Nanobody design against a Clostridium acetyltransferase

The nanobody covers a patch of this Clostridium acetyltransferase where a strand with accessible backbone groups lies beside a helix bearing aromatic and acidic side chains. CDR2 meets the helix and the loop before it, while CDR3 reaches from the helix to the strand.

Target sequence: MAEIKEGNHKFYIGADEDNIKAVVTYMDSGENNIILDHTFVSPELRGKNIGQQLVKRVVDFARQHNKKIIPQCWFAEEEFVSHKEYEDVWFK

Starting nanobody: QVQLVESGGGSVQPGESLRLSCQASGRIFSIHLMAWYRQAPGKQRELVARILRYGSTNYGDSAWGRFTISRDNTRNTVYLQMTSLNVEDTAVYYCNGINYEGADDDNYEEYWGRGTQVTVSS

Here is the predicted structure of the unmutated complex.
Amino acid sequence: MAEIKEGNHKFYIGADEDNIKAVVTYMDSGENNIILDHTFVSPELRGKNIGQQLVKRVVDFARQHNKKIIPQCWFAEEEFVSHKEYEDVWFK
Amino acid sequence: QVQLVESGGGSVQPGESLRLSCQASGRIFSIHLMAWYRQAPGKQRELVARILRYGSTNYGDSAWGRFTISRDNTRNTVYLQMTSLNVEDTAVYYCNGINYEGADDDNYEEYWGRGTQVTVSS
């Protein structure tokens, strides 16, 4: 099971922030929102639901900090559409 | 191969409205990201608006709250509703589409239409 680490405005899998194999990034958008703007999962990690886990980690973060998520990465938008349980943090 | 075909351009007077359409055809179901760009004579091509498959939008500065992007995925069509047009909106408007591969939004294929002319003059 891959360990998701917290970095500066990101969550990632890799040895450190200079050696990333998978990542999701966000930007602050006012006081109450974040923009999920980028995802990357290296080819060797495909088929392991890593992208889905990274998006969920952002969802958990948003819940913890009382924020809403604006999914402006295509993969994130697809995940929010397919996961009704994310509706509580989805800023439409 | 994917082809994007714009329509709806033309000549209008300041203050009038136009609705642009762009239909995608080829071996695709639904393009992940669709956008409108424009290029006026002597200027760089600039983003007007973009929309993801399920409706997330982003607008460039030139839209100024006057333009609305929307899409109909069943017809593989994106629209740009333009209102309160002025002479500075005169440009060729280009349809743009991007399909991403997996959860890697740096790995994509990009498509461009040939453009449709919008001319605003009194």

Residues are numbered sequentially along each chain, not by an antibody scheme. All structures and changes in binding described here are predictions, not measurements.

At the start, the binder's His32, Leu52 and Tyr100 gather around target Trp74. Target Glu77 takes hydrogen bonds from the CDR2 backbone, and its neighbor Glu78 forms a salt bridge with binder Arg53.

1. L52V, in CDR2, is predicted to bind worse. Leu52 rests against target Gln72, Trp74 and Glu77, whereas the valine candidate has no reliable placement. The shorter side chain probably cannot reach across this patch.

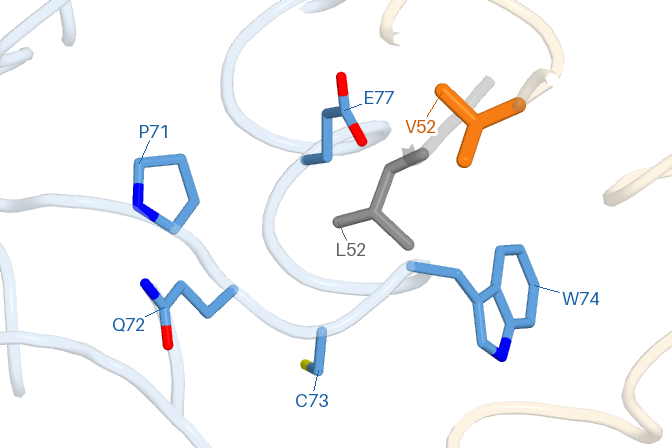
L52V beside target Gln72, Trp74 and Glu77, with the old side chain gray, the new one orange and target residues blue. Each close-up shows one of several predicted models, with close polar atoms joined by dashes; only those that persist from model to model count as bonds in the text.

2. L52M gives a predicted loss. Methionine is hydrophobic and long enough to replace leucine, yet the complex is uncertain. Shape may matter here, with a flexible, unbranched chain fitting less well against target Trp74.

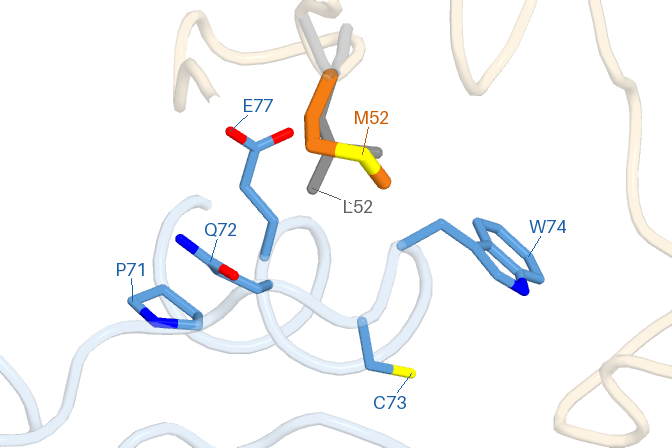
L52M with target Gln72, Trp74 and Glu77.

3. With Y54K, also in CDR2, predicted affinity decreases. Tyr54 lies on target Glu77, Glu78 and Val81. Lysine might seem suited to the glutamates, but no dependable binding mode emerges, suggesting that the ring's broad surface matters more than complementary charge.

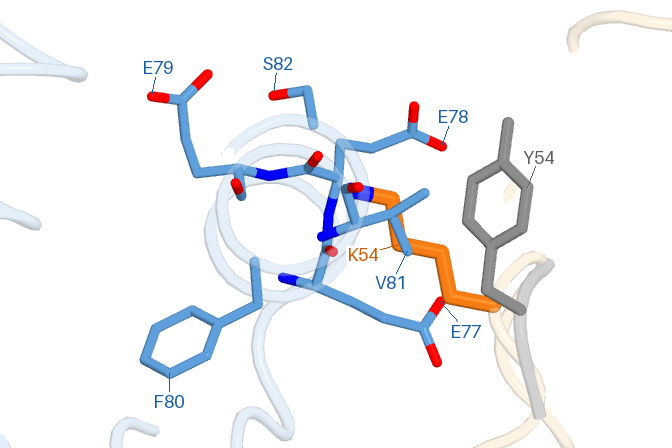
Y54K near target Glu77, Glu78 and Val81.

4. D105P and D106S, in CDR3, are together predicted to be damaging. Asp105 hydrogen-bonds to target His38 and the backbone of Thr39, while Asp106 only grazes His38. Proline lacks both a polar side chain and a backbone NH, a plausible cause, but the new arrangement is uncertain and the edits are not separated.

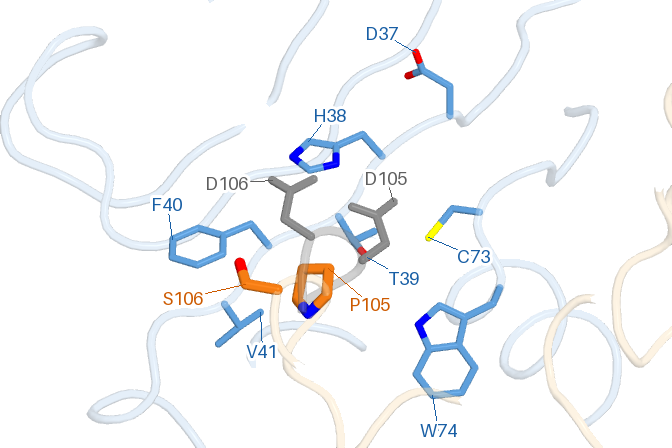
D105P and D106S beside target His38, Thr39 and Phe40.

5. D105L alone is expected to reduce affinity. Leucine resembles aspartate in shape but cannot make its side-chain hydrogen bonds to target His38 and Thr39. Their loss is a likely explanation, although this candidate yields no trustworthy structure to check.

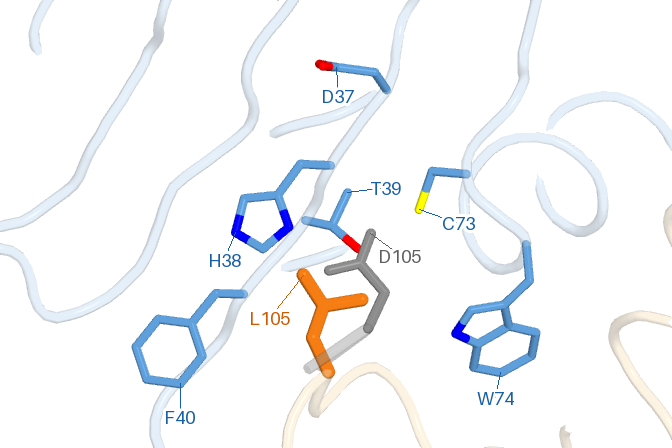
D105L near target His38, Thr39 and Trp74.

6. S56T, in CDR2, gives a predicted gain and enters the working design. Threonine keeps serine's backbone and side-chain hydrogen bonds to target Glu77, gives up one to the Pro71 backbone and adds packing against Gln72. The extra methyl group appears to improve the fit while the hydroxyl stays in use.

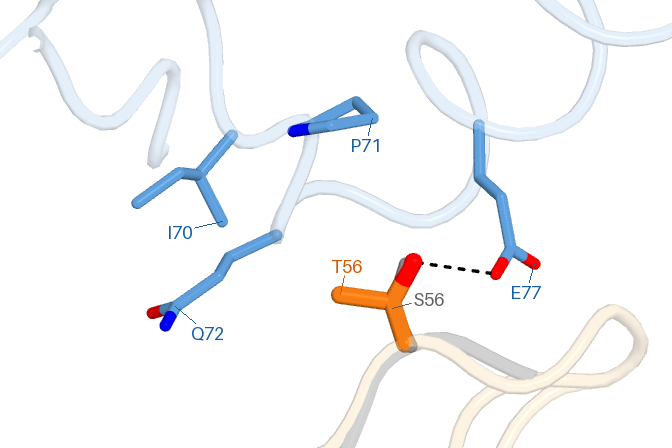
S56T with target Pro71, Gln72 and Glu77.

7. Y54F is predicted to be tolerated, with about the same affinity. Phenylalanine preserves the backbone hydrogen bond to target Glu77 and the packing on Glu77, Glu78 and Val81. The hydroxyl seems dispensable, but the working design keeps Tyr54.

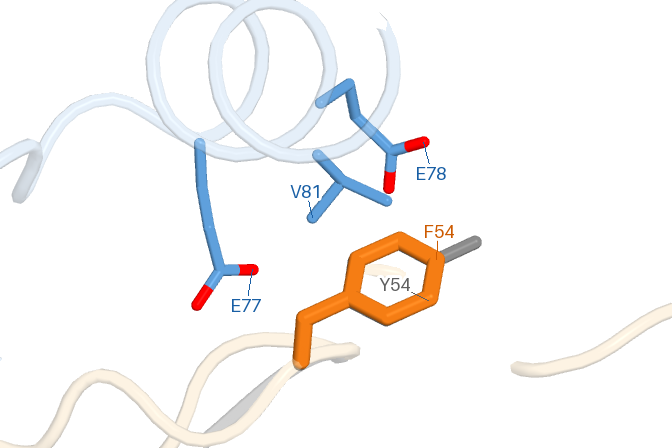
Y54F beside target Glu77, Glu78 and Val81.

8. The candidate carrying N58Y in CDR2 and D105A is predicted to bind worse. Tyr58 touches target Gln72 as asparagine does. Ala105 keeps the contact with target His38 and the backbone pairing with Thr39, but loses both side-chain hydrogen bonds. That points toward D105A without excluding a cost from N58Y.

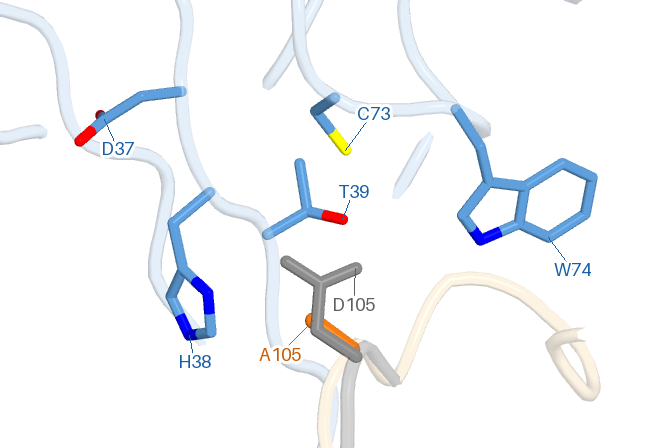
D105A near target His38 and Thr39.

9. With E101Q and A103V, both in CDR3, predicted affinity increases, and the pair is carried forward. Ala103 touches target Phe75 and pairs with the Phe40 backbone; Val103 nestles against Thr39, Phe40, Val41 and Phe75 and pairs with the Val41 backbone. Glu101 only brushes target Trp74, and Gln101 has no lasting contact. Hydrogen bonds from binder Gly102 to target Trp74 and from binder Asp105 to the target Thr39 backbone disappear. Valine's fuller packing plausibly outweighs them, though removing the charge at 101 may also contribute.

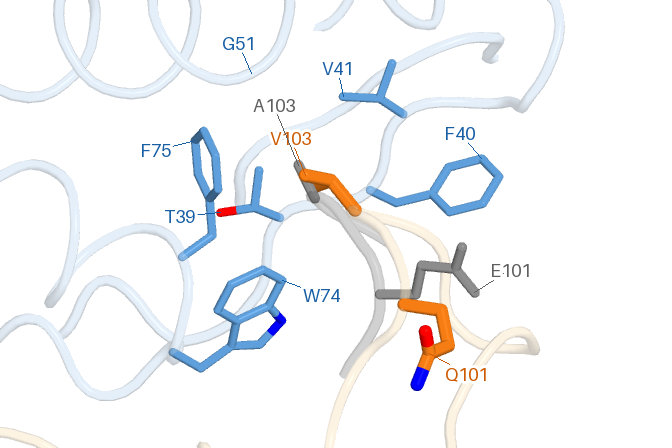
A103V and E101Q with target Thr39, Phe40, Val41, Trp74 and Phe75.

10. Y54F, now on the updated working design, again leaves predicted affinity about level and is not adopted. Contacts with target Glu77, Glu78 and Val81 persist, supporting the view that the ring does the work.

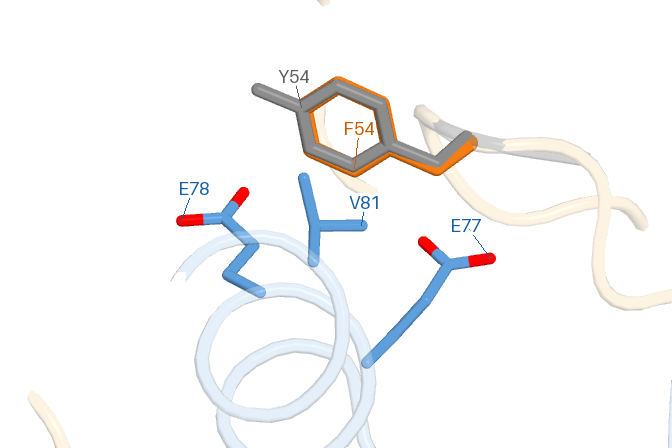
Y54F with target Glu77, Glu78 and Val81.

11. L52S with D105I brings a large predicted loss, and the binder cannot be placed reliably. Serine offers little to replace leucine's packing around target Trp74, and isoleucine cannot reproduce aspartate's hydrogen bond to target His38. Both loops probably suffer.

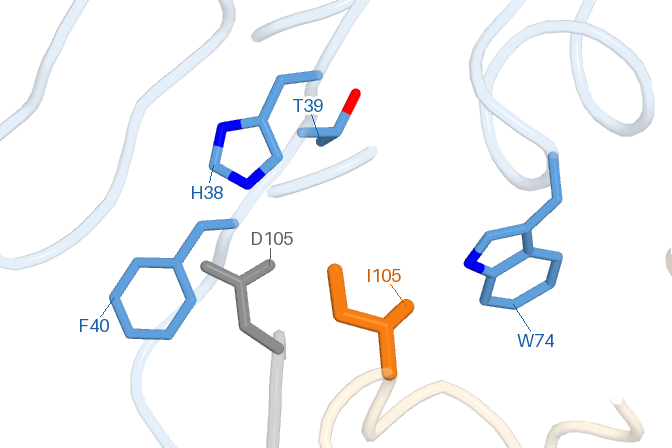
D105I beside target His38, Thr39, Phe40 and Trp74.

12. L52W is predicted to be roughly neutral, so Leu52 stays. Tryptophan contacts target Gln72 and Trp74 but no longer Glu77, while binder Gly102 regains its backbone hydrogen bond to Trp74. These changes may offset each other, and the site appears to have room for a large ring.

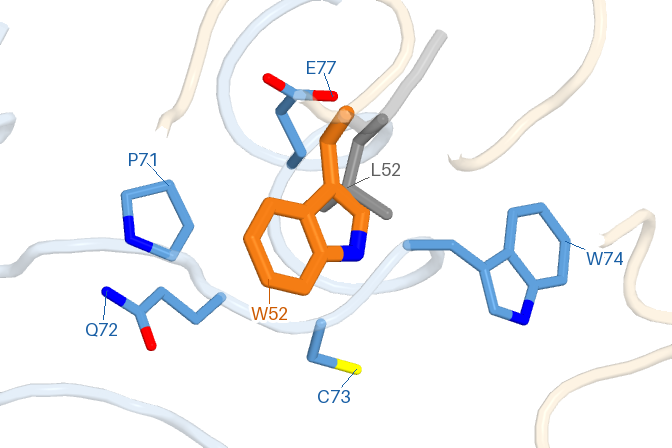
L52W near target Gln72, Trp74 and Glu77.

13. Y54Q and Y100D together are expected to reduce affinity sharply. They remove the CDR2 ring lying on target Glu77, Glu78 and Val81 and the CDR3 ring lying on Trp74. No convincing complex results, perhaps because smaller polar groups cannot cover those surfaces.

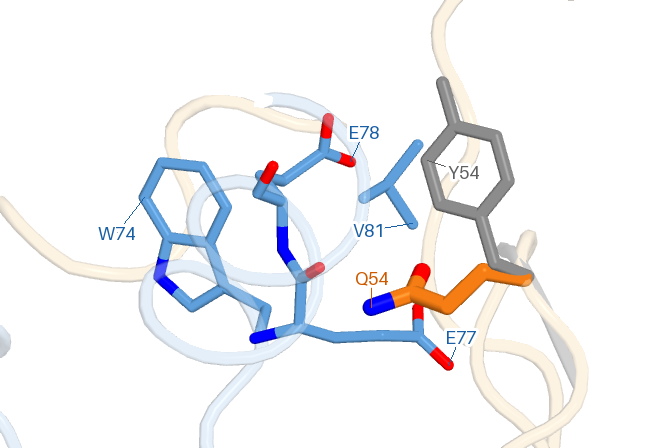
Y54Q with target Trp74, Glu77, Glu78 and Val81.

14. T56N with Y100R is predicted to bind far worse. Asparagine may not match threonine's fit against target Gln72 or its hydrogen-bond geometry with Glu77. Arginine can stack on tryptophan, but may be a poor substitute for Tyr100 at target Trp74. The modelled complex is too uncertain to apportion the loss.

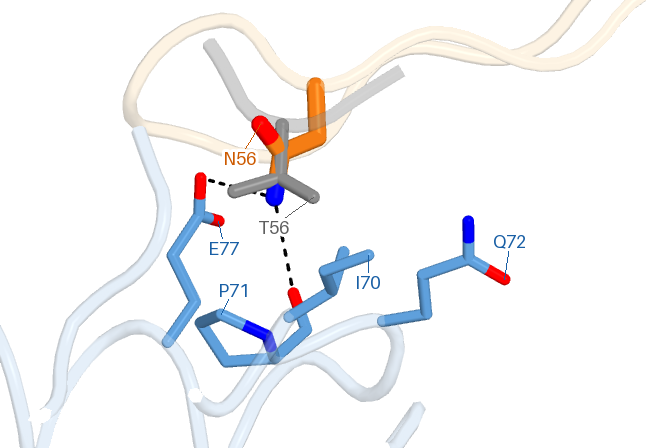
T56N beside target Pro71, Gln72 and Glu77.

15. Y100I and D104Q, both in CDR3, are predicted to be severely damaging. In the working design, Asp104 touches target Phe40 and forms a salt bridge with Arg46. Neutral glutamine cannot keep that bridge, and isoleucine removes the ring beside target Trp74. Either could explain why no clear binding mode remains.

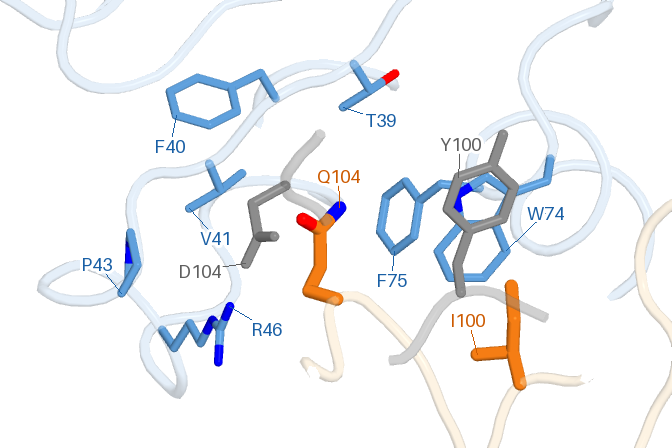
D104Q and Y100I with target Phe40, Arg46 and Trp74.

16. With Y54N and Y100M, predicted affinity decreases steeply. Both tyrosines that rest on the target helix are replaced, and the binder's position becomes doubtful. Keeping position 100 hydrophobic does not suffice in this pairing, although its own share of the loss is unknown.

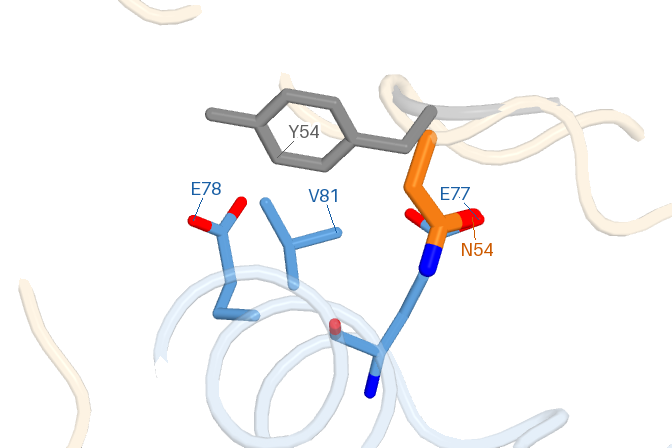
Y54N near target Glu77, Glu78 and Val81.

17. D105Y with D106T is predicted to be advantageous, and both join the working design. Tyr105 gives up aspartate's hydrogen bond to target His38, but packs against His38 and Phe40 and hydrogen-bonds to Trp74 and the Thr39 backbone. Binder Val103 gains contact with target Trp74, while binder Asp104 leaves Phe40. Position 106 makes no persistent contact before or after, so tyrosine's combination of ring and hydroxyl is the likelier cause, though it is not tested alone.

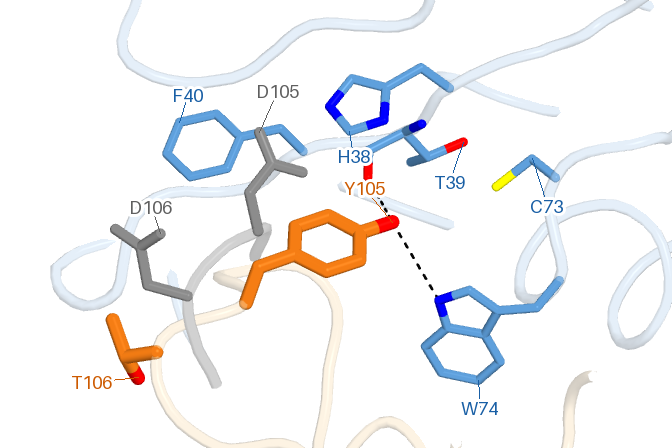
D105Y and D106T with target His38, Thr39, Phe40 and Trp74.

The best design is candidate 17, carrying S56T, E101Q, A103V, D105Y and D106T. It is predicted to bind far better than the starting nanobody, with moderate confidence in the modelled interface.

Final sequence: QVQLVESGGGSVQPGESLRLSCQASGRIFSIHLMAWYRQAPGKQRELVARILRYGTTNYGDSAWGRFTISRDNTRNTVYLQMTSLNVEDTAVYYCNGINYQGVDYTNYEEYWGRGTQVTVSS

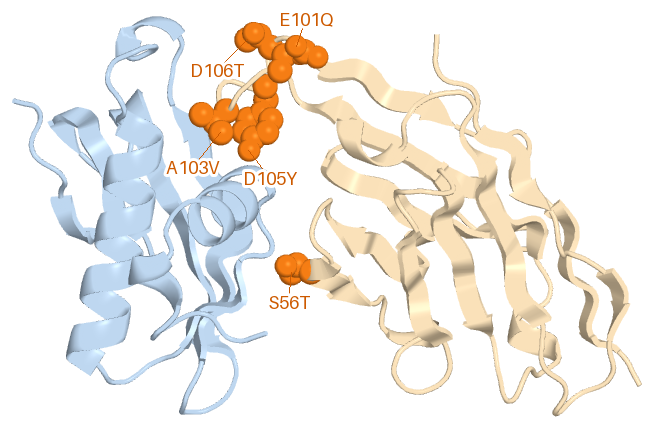
The whole final complex, with the target pale blue, the binder pale orange and side chains that differ from the start as orange spheres.

On the helix side, the predictions favor packing around target Trp74 and hydrogen bonds from CDR2 to Glu77. In the binder, that means leucine or tryptophan at 52, an aromatic ring at 54 and threonine at 56. Tyr100 is worth keeping, though it is only ever replaced alongside another edit. His32, Arg53 and Gly55 also make contacts but are untested.

Along the strand, the predictions favor a binder with valine at 103, aspartate at 104 facing target Arg46, and a side chain at 105 that can both pack and hydrogen-bond, preferably tyrosine. These preferences rest largely on paired edits. The predictions disfavor valine or methionine at 52, lysine at 54, aliphatic residues at 105, and removing the rings at 54 and 100 together.